This site on a bacterial DUF4435 domain-containing protein poses a problem of mixed chemistry. Small hydrophobic patches lie among lysines, glutamates and exposed loop backbone, so a binder has to cover greasy surface while leaving the polar groups either in water or with a partner. The candidate here is a helical minibinder of 66 residues.

Target sequence: MMSDLRSCVSENDVAGSIRQQLSHPSGADKVWIIVEGETDQKLFSKLIDGPFVKFEFNPNGWGKIPLLKTVSELLKKTDRILGIRDADFLHLEEKKESAENIFLTDFHDSEMMVISCDNAFHAVAAEYAGKAKNTSAFRKKLLKSIAFISGLRWINDAEVVELNFNGLGFGIFYDGKTIVLDEEKCLNEVMKRSPRKKKEISEEDVRSKIKNVSDLLNLCNGHDFQKAFAFCASCNSKKGVNDVEIGKAFRVAYRFEDFQKSDLYRQLKEWSDHQTTVLFKHA

Starting binder: LEELMERLTDDERRLVRQDQRELERRSEAEADDDSGSDASDEDRARRNMDELRSFARMLLEARRRR

Co-folded model of the target and the binder:
Amino acid sequence: MMSDLRSCVSENDVAGSIRQQLSHPSGADKVWIIVEGETDQKLFSKLIDGPFVKFEFNPNGWGKIPLLKTVSELLKKTDRILGIRDADFLHLEEKKESAENIFLTDFHDSEMMVISCDNAFHAVAAEYAGKAKNTSAFRKKLLKSIAFISGLRWINDAEVVELNFNGLGFGIFYDGKTIVLDEEKCLNEVMKRSPRKKKEISEEDVRSKIKNVSDLLNLCNGHDFQKAFAFCASCNSKKGVNDVEIGKAFRVAYRFEDFQKSDLYRQLKEWSDHQTTVLFKHA
Amino acid sequence: LEELMERLTDDERRLVRQDQRELERRSEAEADDDSGSDASDEDRARRNMDELRSFARMLLEARRRR
């Protein structure tokens, strides 16, 4: 059996797919936005909705490095490409993204942009956390409760320790009723799951790392927040609710008008105007 | 690679080390699934080193064009 020549010379990476589309007249009007993963695409595709906008991400979910490489490679062929990456710890470290056409989220990640929005947070808290008298205080308590694991993630990022956070059983160390993370249990779970770790990390190492941090929206990971929120919400419901449902609710609650207040929107609008490329529907 | 690494900022070096760890993780997964020969291991190591050099150069060039 002979396959089509084009299928025999397949390139499964995102950059190759886009290069192939650029060789066709129908690709001349497109502008590509590379994101870190599927949830980013779901969020941003409803906000950055210009008629020729195409979103792509590496299906392996390896985050910012494939994104950086893809944008850099394609900039050699087109100026109609950009990337939106998670800021991670850059804002905390008072650093900027230096790569051309790469834009950062306002806070740690895209989820934290949504969580930081009072309108979106109030709507989700009203649905799932019902009796919170002060939703701003509730959000702050949740953020503080996950600061320890966030500090551990920060050390791991800064020193490339090779800690494993995948499949971490959040319920082992997090109590949604009291909104408290057991620091010893959390550290022990991460360390025992990290056979490739390059160093041992103590509780005091983590506490020292975060001691003077007040910017919790840039310290905390939005997925950890959604898990903490889900544990709290499950205490108020006969049926459990998971972080996937909570994440979906946050993305749905976040509106274009909320996004328009962000630095990311402002930067994208400036880029769009300079490039004469339409990123947003004007109707 | 070490010569390129010396020209990078601390943050750029952090990115290169992170990429290196990810490439090593993928190489371990391929070796575990593959009854591969030593030649396959050498080919994977060469590709990884080439990719790391390319990424380091990319970071250096991106900073200069800023």
């Amino acid at each position: 059996m002979m396959s089509d020549l084009r299928s025999c010379v397949s390139e499964n990476d995102v950059a190759g797919s886009i290069r192939q589309q650029l060789s066709h007249p129908s690709g001349a009007d497109k502008v590509w936005i590379i994101v870190e993963g599927e949830t980013d695409q779901k969020l941003f595709s409803k906000l950055i909705d210009g008629p020729f906008v195409k979103f792509e991400f590496n299906p392996n979910g390896w985050g910012k490095i494939p994104l950086l490489k893809t944008v850099s490679e394609l900039l050699k062929k087109t100026d109609r490409i950009l990337g939106i990456r998670d800021a991670d710890f850059l804002h905390l470290e008072e650093k900027k993204e230096s790569a051309e056409n790469i834009f950062l989220t306002d806070f740690h990640d895209s989820e934290m942009m949504v969580i930081s929005c009072d309108n979106a947070f109030h709507a989700v808290a009203a649905e799932y956390a019902g009796k919170a008298k002060n939703t701003s205080a509730f959000r702050k308590k949740l953020l503080k409760s996950i600061a320890f694991i966030s500090g551990l993630r920060w050390i791991n990022d800064a020193e490339v320790v090779e800690l494993n956070f995948n499949g971490l059983g959040f319920g082992i160390f997090y109590d949604g009723k009291t909104i408290v993370l057991d620091e010893e249990k959390c550290l022990n779970e991460v360390m025992k799951r990290s056979p490739r770790k390059k160093k041992e990390i103590s509780e005091e190492d983590v506490r020292s790392k975060i001691k003077n941090v007040s910017d919790l929206l840039n310290l905390c990971n939005g997925h950890d927040f959604q898990k903490a929120f889900a544990f709290c919400a499950s205490c108020n419901s006969k049926k459990g609710v998971n972080d996937v449902e909570i994440g979906k609710a946050f993305r749905v609650a976040y509106r274009f008008e909320d996004f328009q207040k962000s630095d990311l929107y402002r930067q994208l609008k400036e880029w769009s105007d300079h490039q004469t490329t339409v990123l947003f529907k004007h109707a | 690679l070490e010569e390129l690494m010396e020209r990078l900022t601390d943050d750029e070096r952090r990115l290169v080390r992170q990429d290196q760890r990810e490439l090593e993780r993928r190489s371990e997964a391929e070796a575990d699934d593959d009854s591969g020969s030593d030649a396959s291991d050498e080919d994977r190591a060469r590709r990884n080193m080439d990719e790391l050099r390319s990424f380091a150069r990319m970071l250096l060039e991106a900073r200069r064009r800023r």

All structures and binding changes below come from computer prediction, not from the lab.

The binder's second helix runs past target Lys95, Asp157 and Val160, while its third lays Phe55 and Met58 across target Ile65, Leu68 and Lys69. Each mutant is compared with the parent, meaning the best design so far.

D19H, in the second helix, is predicted to be about equivalent to the parent. Binder Asp19 rests on target Ile65 and forms a salt bridge with Lys69. Histidine keeps the packing and loses the bridge, which suggests that this charge pair is dispensable. The parent stays.

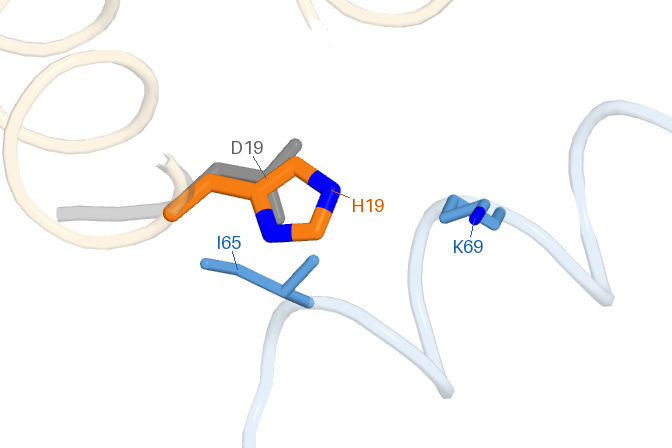
D19H beside target Ile65 and Lys69, with the old side chain gray, the new one orange and target residues blue. Only one of the repeated predictions is pictured each time, with dashes for its possible hydrogen bonds; the text goes by what most predictions agree on, which may be fewer bonds.

If the binder is given R14A, it is expected to bind far worse. Arg14 reaches from the second helix to form salt bridges with target Glu93 and Asp157, and also lies against Ala158. Alanine has neither the charge nor the reach, a likely reason why the mutant cannot be placed reliably on the target. Arg14 remains.

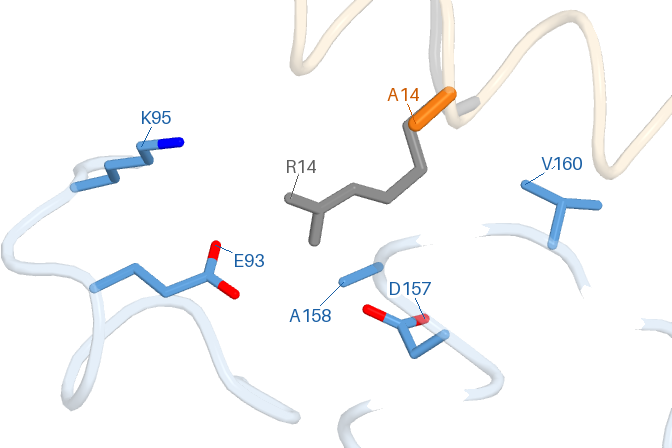
R14A laid onto the parent's pose, near target Glu93, Asp157 and Ala158.

Together, R17Y and Q18D appear to impair predicted binding severely. Both original residues touch target Val160 from the second helix, and binder Gln18 hydrogen-bonds to target Asp157, including its backbone. The mutant has no convincing docked position and is dropped. An aspartate facing target Asp157 may be repelled, but the tyrosine could also be responsible.

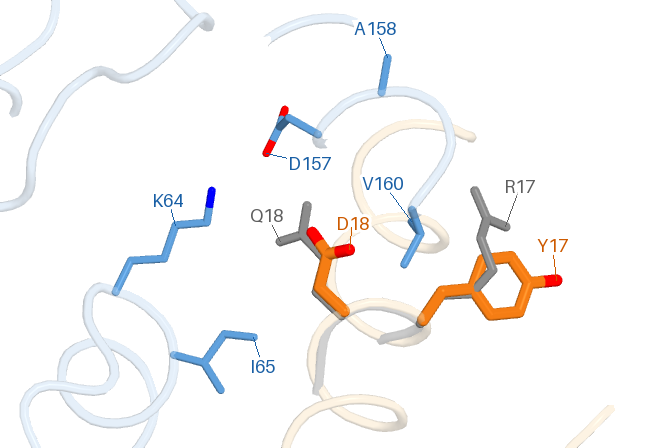
R17Y and Q18D laid onto the parent's pose, near target Asp157, Ala158 and Val160.

Against the parent, Q18M with R26M is computed to be worse, and its placement is uncertain. Methionine cannot reproduce the hydrogen bonds from binder Gln18 to target Asp157, while R26M replaces an arginine that leans on target Trp62 from farther along the helix. Either change could matter, and neither is kept.

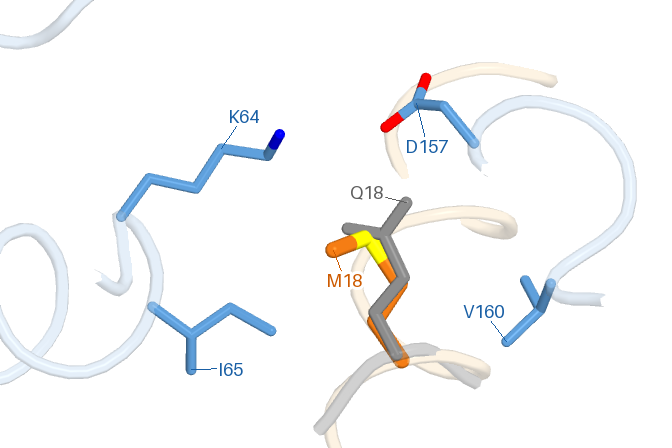
Q18M near target Lys64, Ile65, Asp157 and Val160.

With R66N, the binder is expected to bind much as before. Its terminal arginine touches target Ser98, and asparagine instead hydrogen-bonds to that residue's backbone. This looks like an even trade at a probably flexible chain end, so the parent stands.

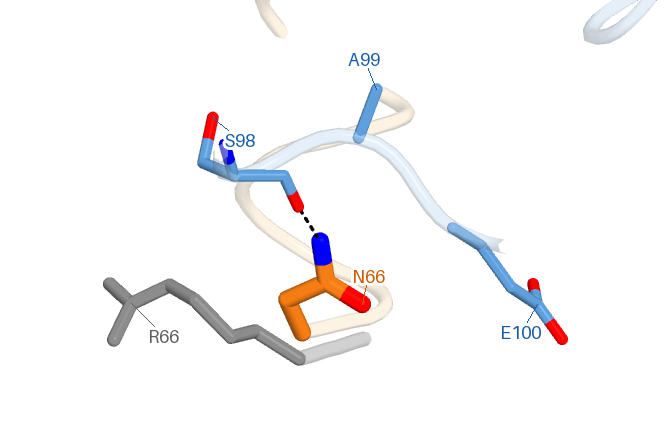
R66N beside target Ser98, Ala99 and Glu100.

Q18H appears to improve binding in the model. Histidine preserves glutamine's hydrogen bond to the backbone of target Asp157 and its contact with Val160, while exchanging the side-chain hydrogen bond to Asp157 for packing. A flat ring that can also donate a hydrogen bond may suit this half-polar spot, and neither aspartate nor methionine offers that combination. This mutant becomes the parent.

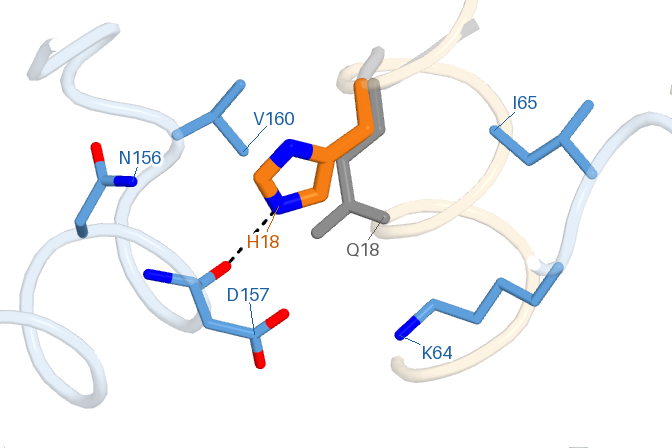
Q18H among target Lys64, Ile65, Asn156, Asp157 and Val160.

A62S, in the third helix, is predicted to be better than this new parent. Binder Ala62 sits against target Ala99, whereas Ser62 makes a backbone-to-backbone hydrogen bond with target Glu100. Binder Arg64 also gains hydrogen bonds to the backbone of target Glu97 and Ser98, and binder Asp10 pairs with target Lys95. The benefit may come from the binder's tail settling along the target loop. A62S is carried forward.

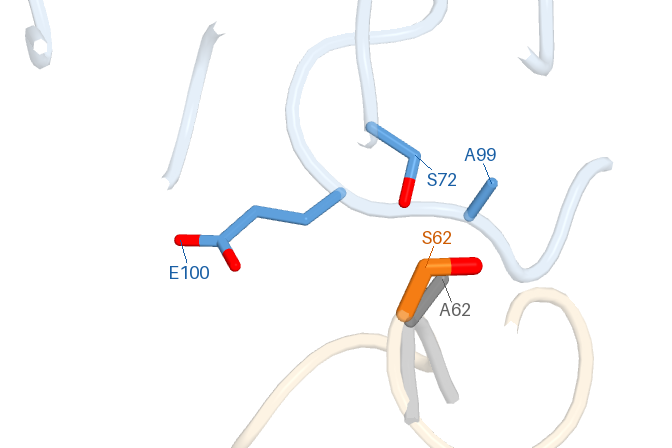
A62S with target Ser72, Ala99 and Glu100.

Give the binder L15K, and the prediction is far weaker binding. Leu15, on the second helix, nestles against target Lys64 and Leu68, but with lysine there no dependable complex emerges. Replacing a hydrophobic contact with a positive charge next to a target lysine is a plausible cause. Leucine stays.

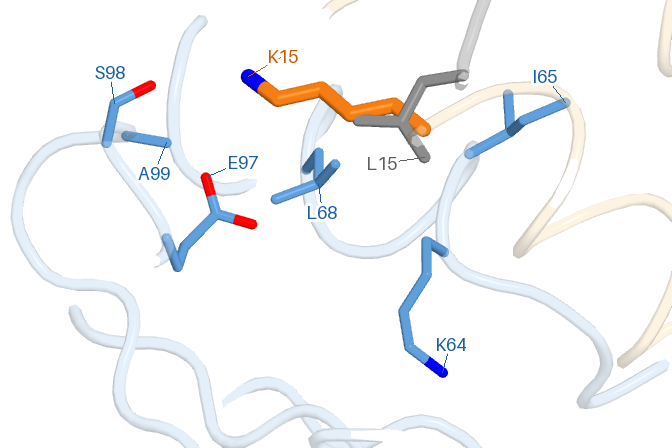
L15K near target Lys64, Ile65, Leu68 and Glu97.

R26E appears to weaken modelled binding sharply, leaving the binder without a well-defined position. Binder Arg26 has no consistent target contact in the current parent, so the contacts do not explain this result. The mutation is discarded.

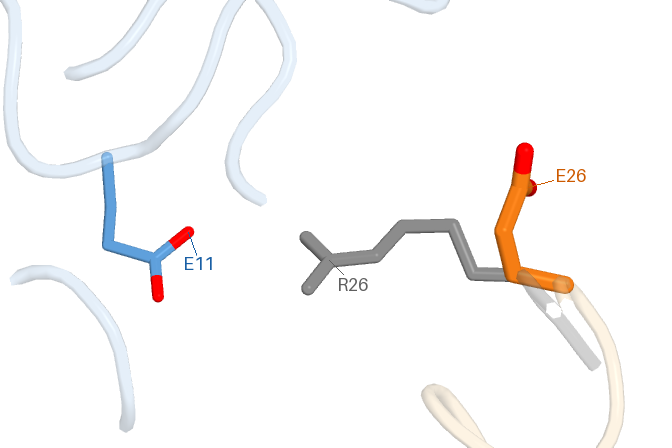
R26E laid onto the parent's pose, with target Glu11.

Compared with the parent, D11N is computed to be about equal. Binder Asp11, early in the second helix, forms a salt bridge with target Lys95 but also sits near the like charge of target Glu93. Asparagine gives up both and touches target Leu90. The lost attraction and the relieved repulsion may cancel, and Asp11 is retained.

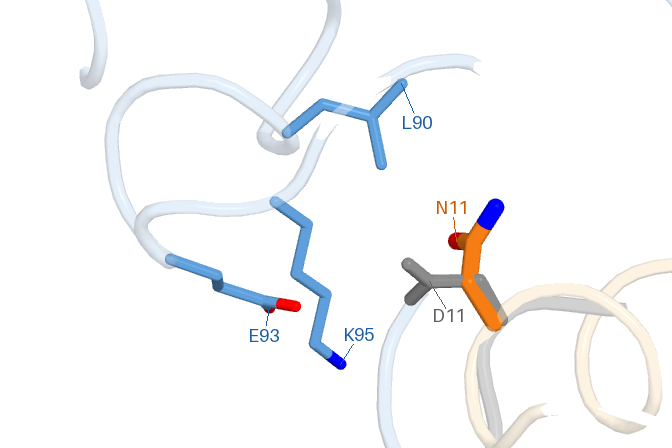
D11N with target Leu90, Glu93 and Lys95.

If the binder receives D19H and R21A together, it is expected to bind better. Binder His19 again keeps contact with target Ile65 and loses the bridge to Lys69. On the same helix, Arg21 pairs with target Glu162 but crowds the positive Lys198, while alanine only touches Glu162. Since D19H alone changed little, relief of that repulsion is a reasonable guess, though the parent has since changed and R21A is not tested alone. Both mutations join the parent.

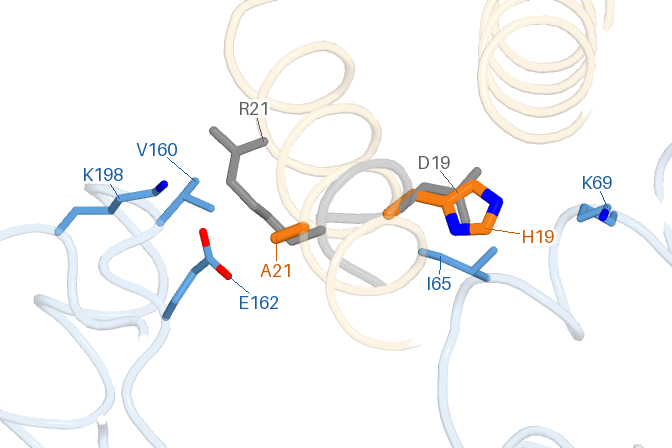
D19H and R21A with target Ile65, Lys69, Glu162 and Lys198.

R66Q appears to have little effect on predicted binding. In this parent, neither arginine nor glutamine at the binder's tip holds a lasting contact with the target, so there seems little to gain or lose. Arginine remains.

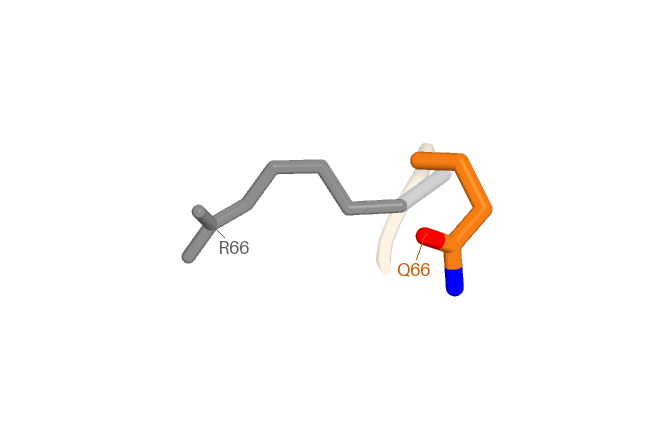
R66Q, with no target residue close enough to be drawn.

Set beside the parent, E22Q comes out about level in the prediction. Neither glutamate nor glutamine at this second-helix position engages the target consistently, which may be why removing the charge matters so little. It is not adopted.

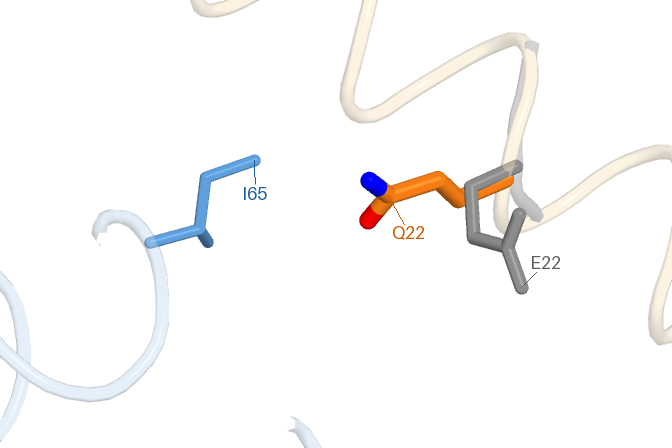
E22Q with target Ile65.

If D11N is made in the parent that now carries His19 and Ala21, binding is again expected to stay about the same. Asparagine remains against target Lys95 this time, but loses both the salt bridge and the repulsion from target Glu93. Elsewhere, binder Arg26 regains contact with target Trp62. The parent is unchanged.

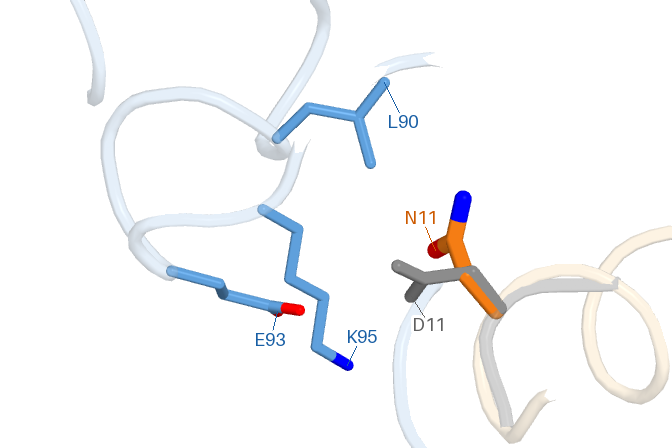
D11N in the updated parent, near target Leu90, Glu93 and Lys95.

The best design overall carries Q18H, D19H, R21A and A62S. It is predicted to bind far better than the starting binder, with a confidently modelled interface.

Final binder: LEELMERLTDDERRLVRHHQAELERRSEAEADDDSGSDASDEDRARRNMDELRSFARMLLESRRRR

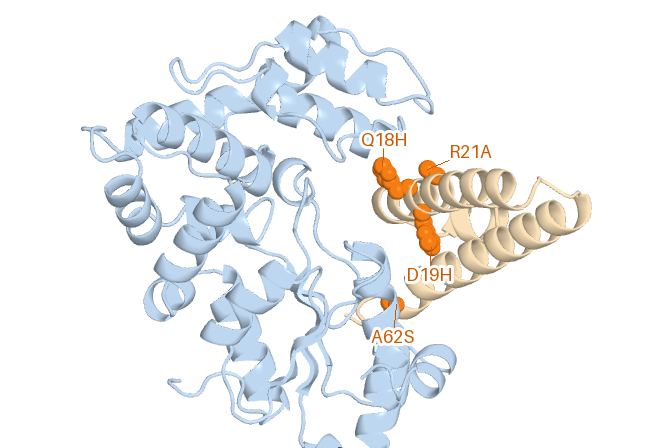
The whole final complex, with the target pale blue, the binder pale orange and side chains that differ from the start as orange spheres.

For this target, the predictions favor a second helix with arginine at position 14 to meet target Glu93 and Asp157, a hydrophobic leucine at 15 against target Lys64, and histidine at 18 to pack on target Val160 while hydrogen-bonding to the backbone of Asp157. Histidine at 19 and a small alanine at 21 are favored as a pair. On the third helix, serine at 62 is preferred to alanine, accompanied by backbone hydrogen bonds to the target loop around Ser98 and Glu100. Binder Phe55 and Met58 cover the patch at target Ile65 and Leu68, although no mutant tests them.

The changes tried at binder positions 11, 22 and 66 make little predicted difference, and not every salt bridge needs preserving. The predictions argue against trimming Arg14 to alanine, putting lysine at 15 or reversing the charge at 26. Less certainly, because each came with another mutation, they also discourage tyrosine at 17, aspartate or methionine at 18, and methionine at 26.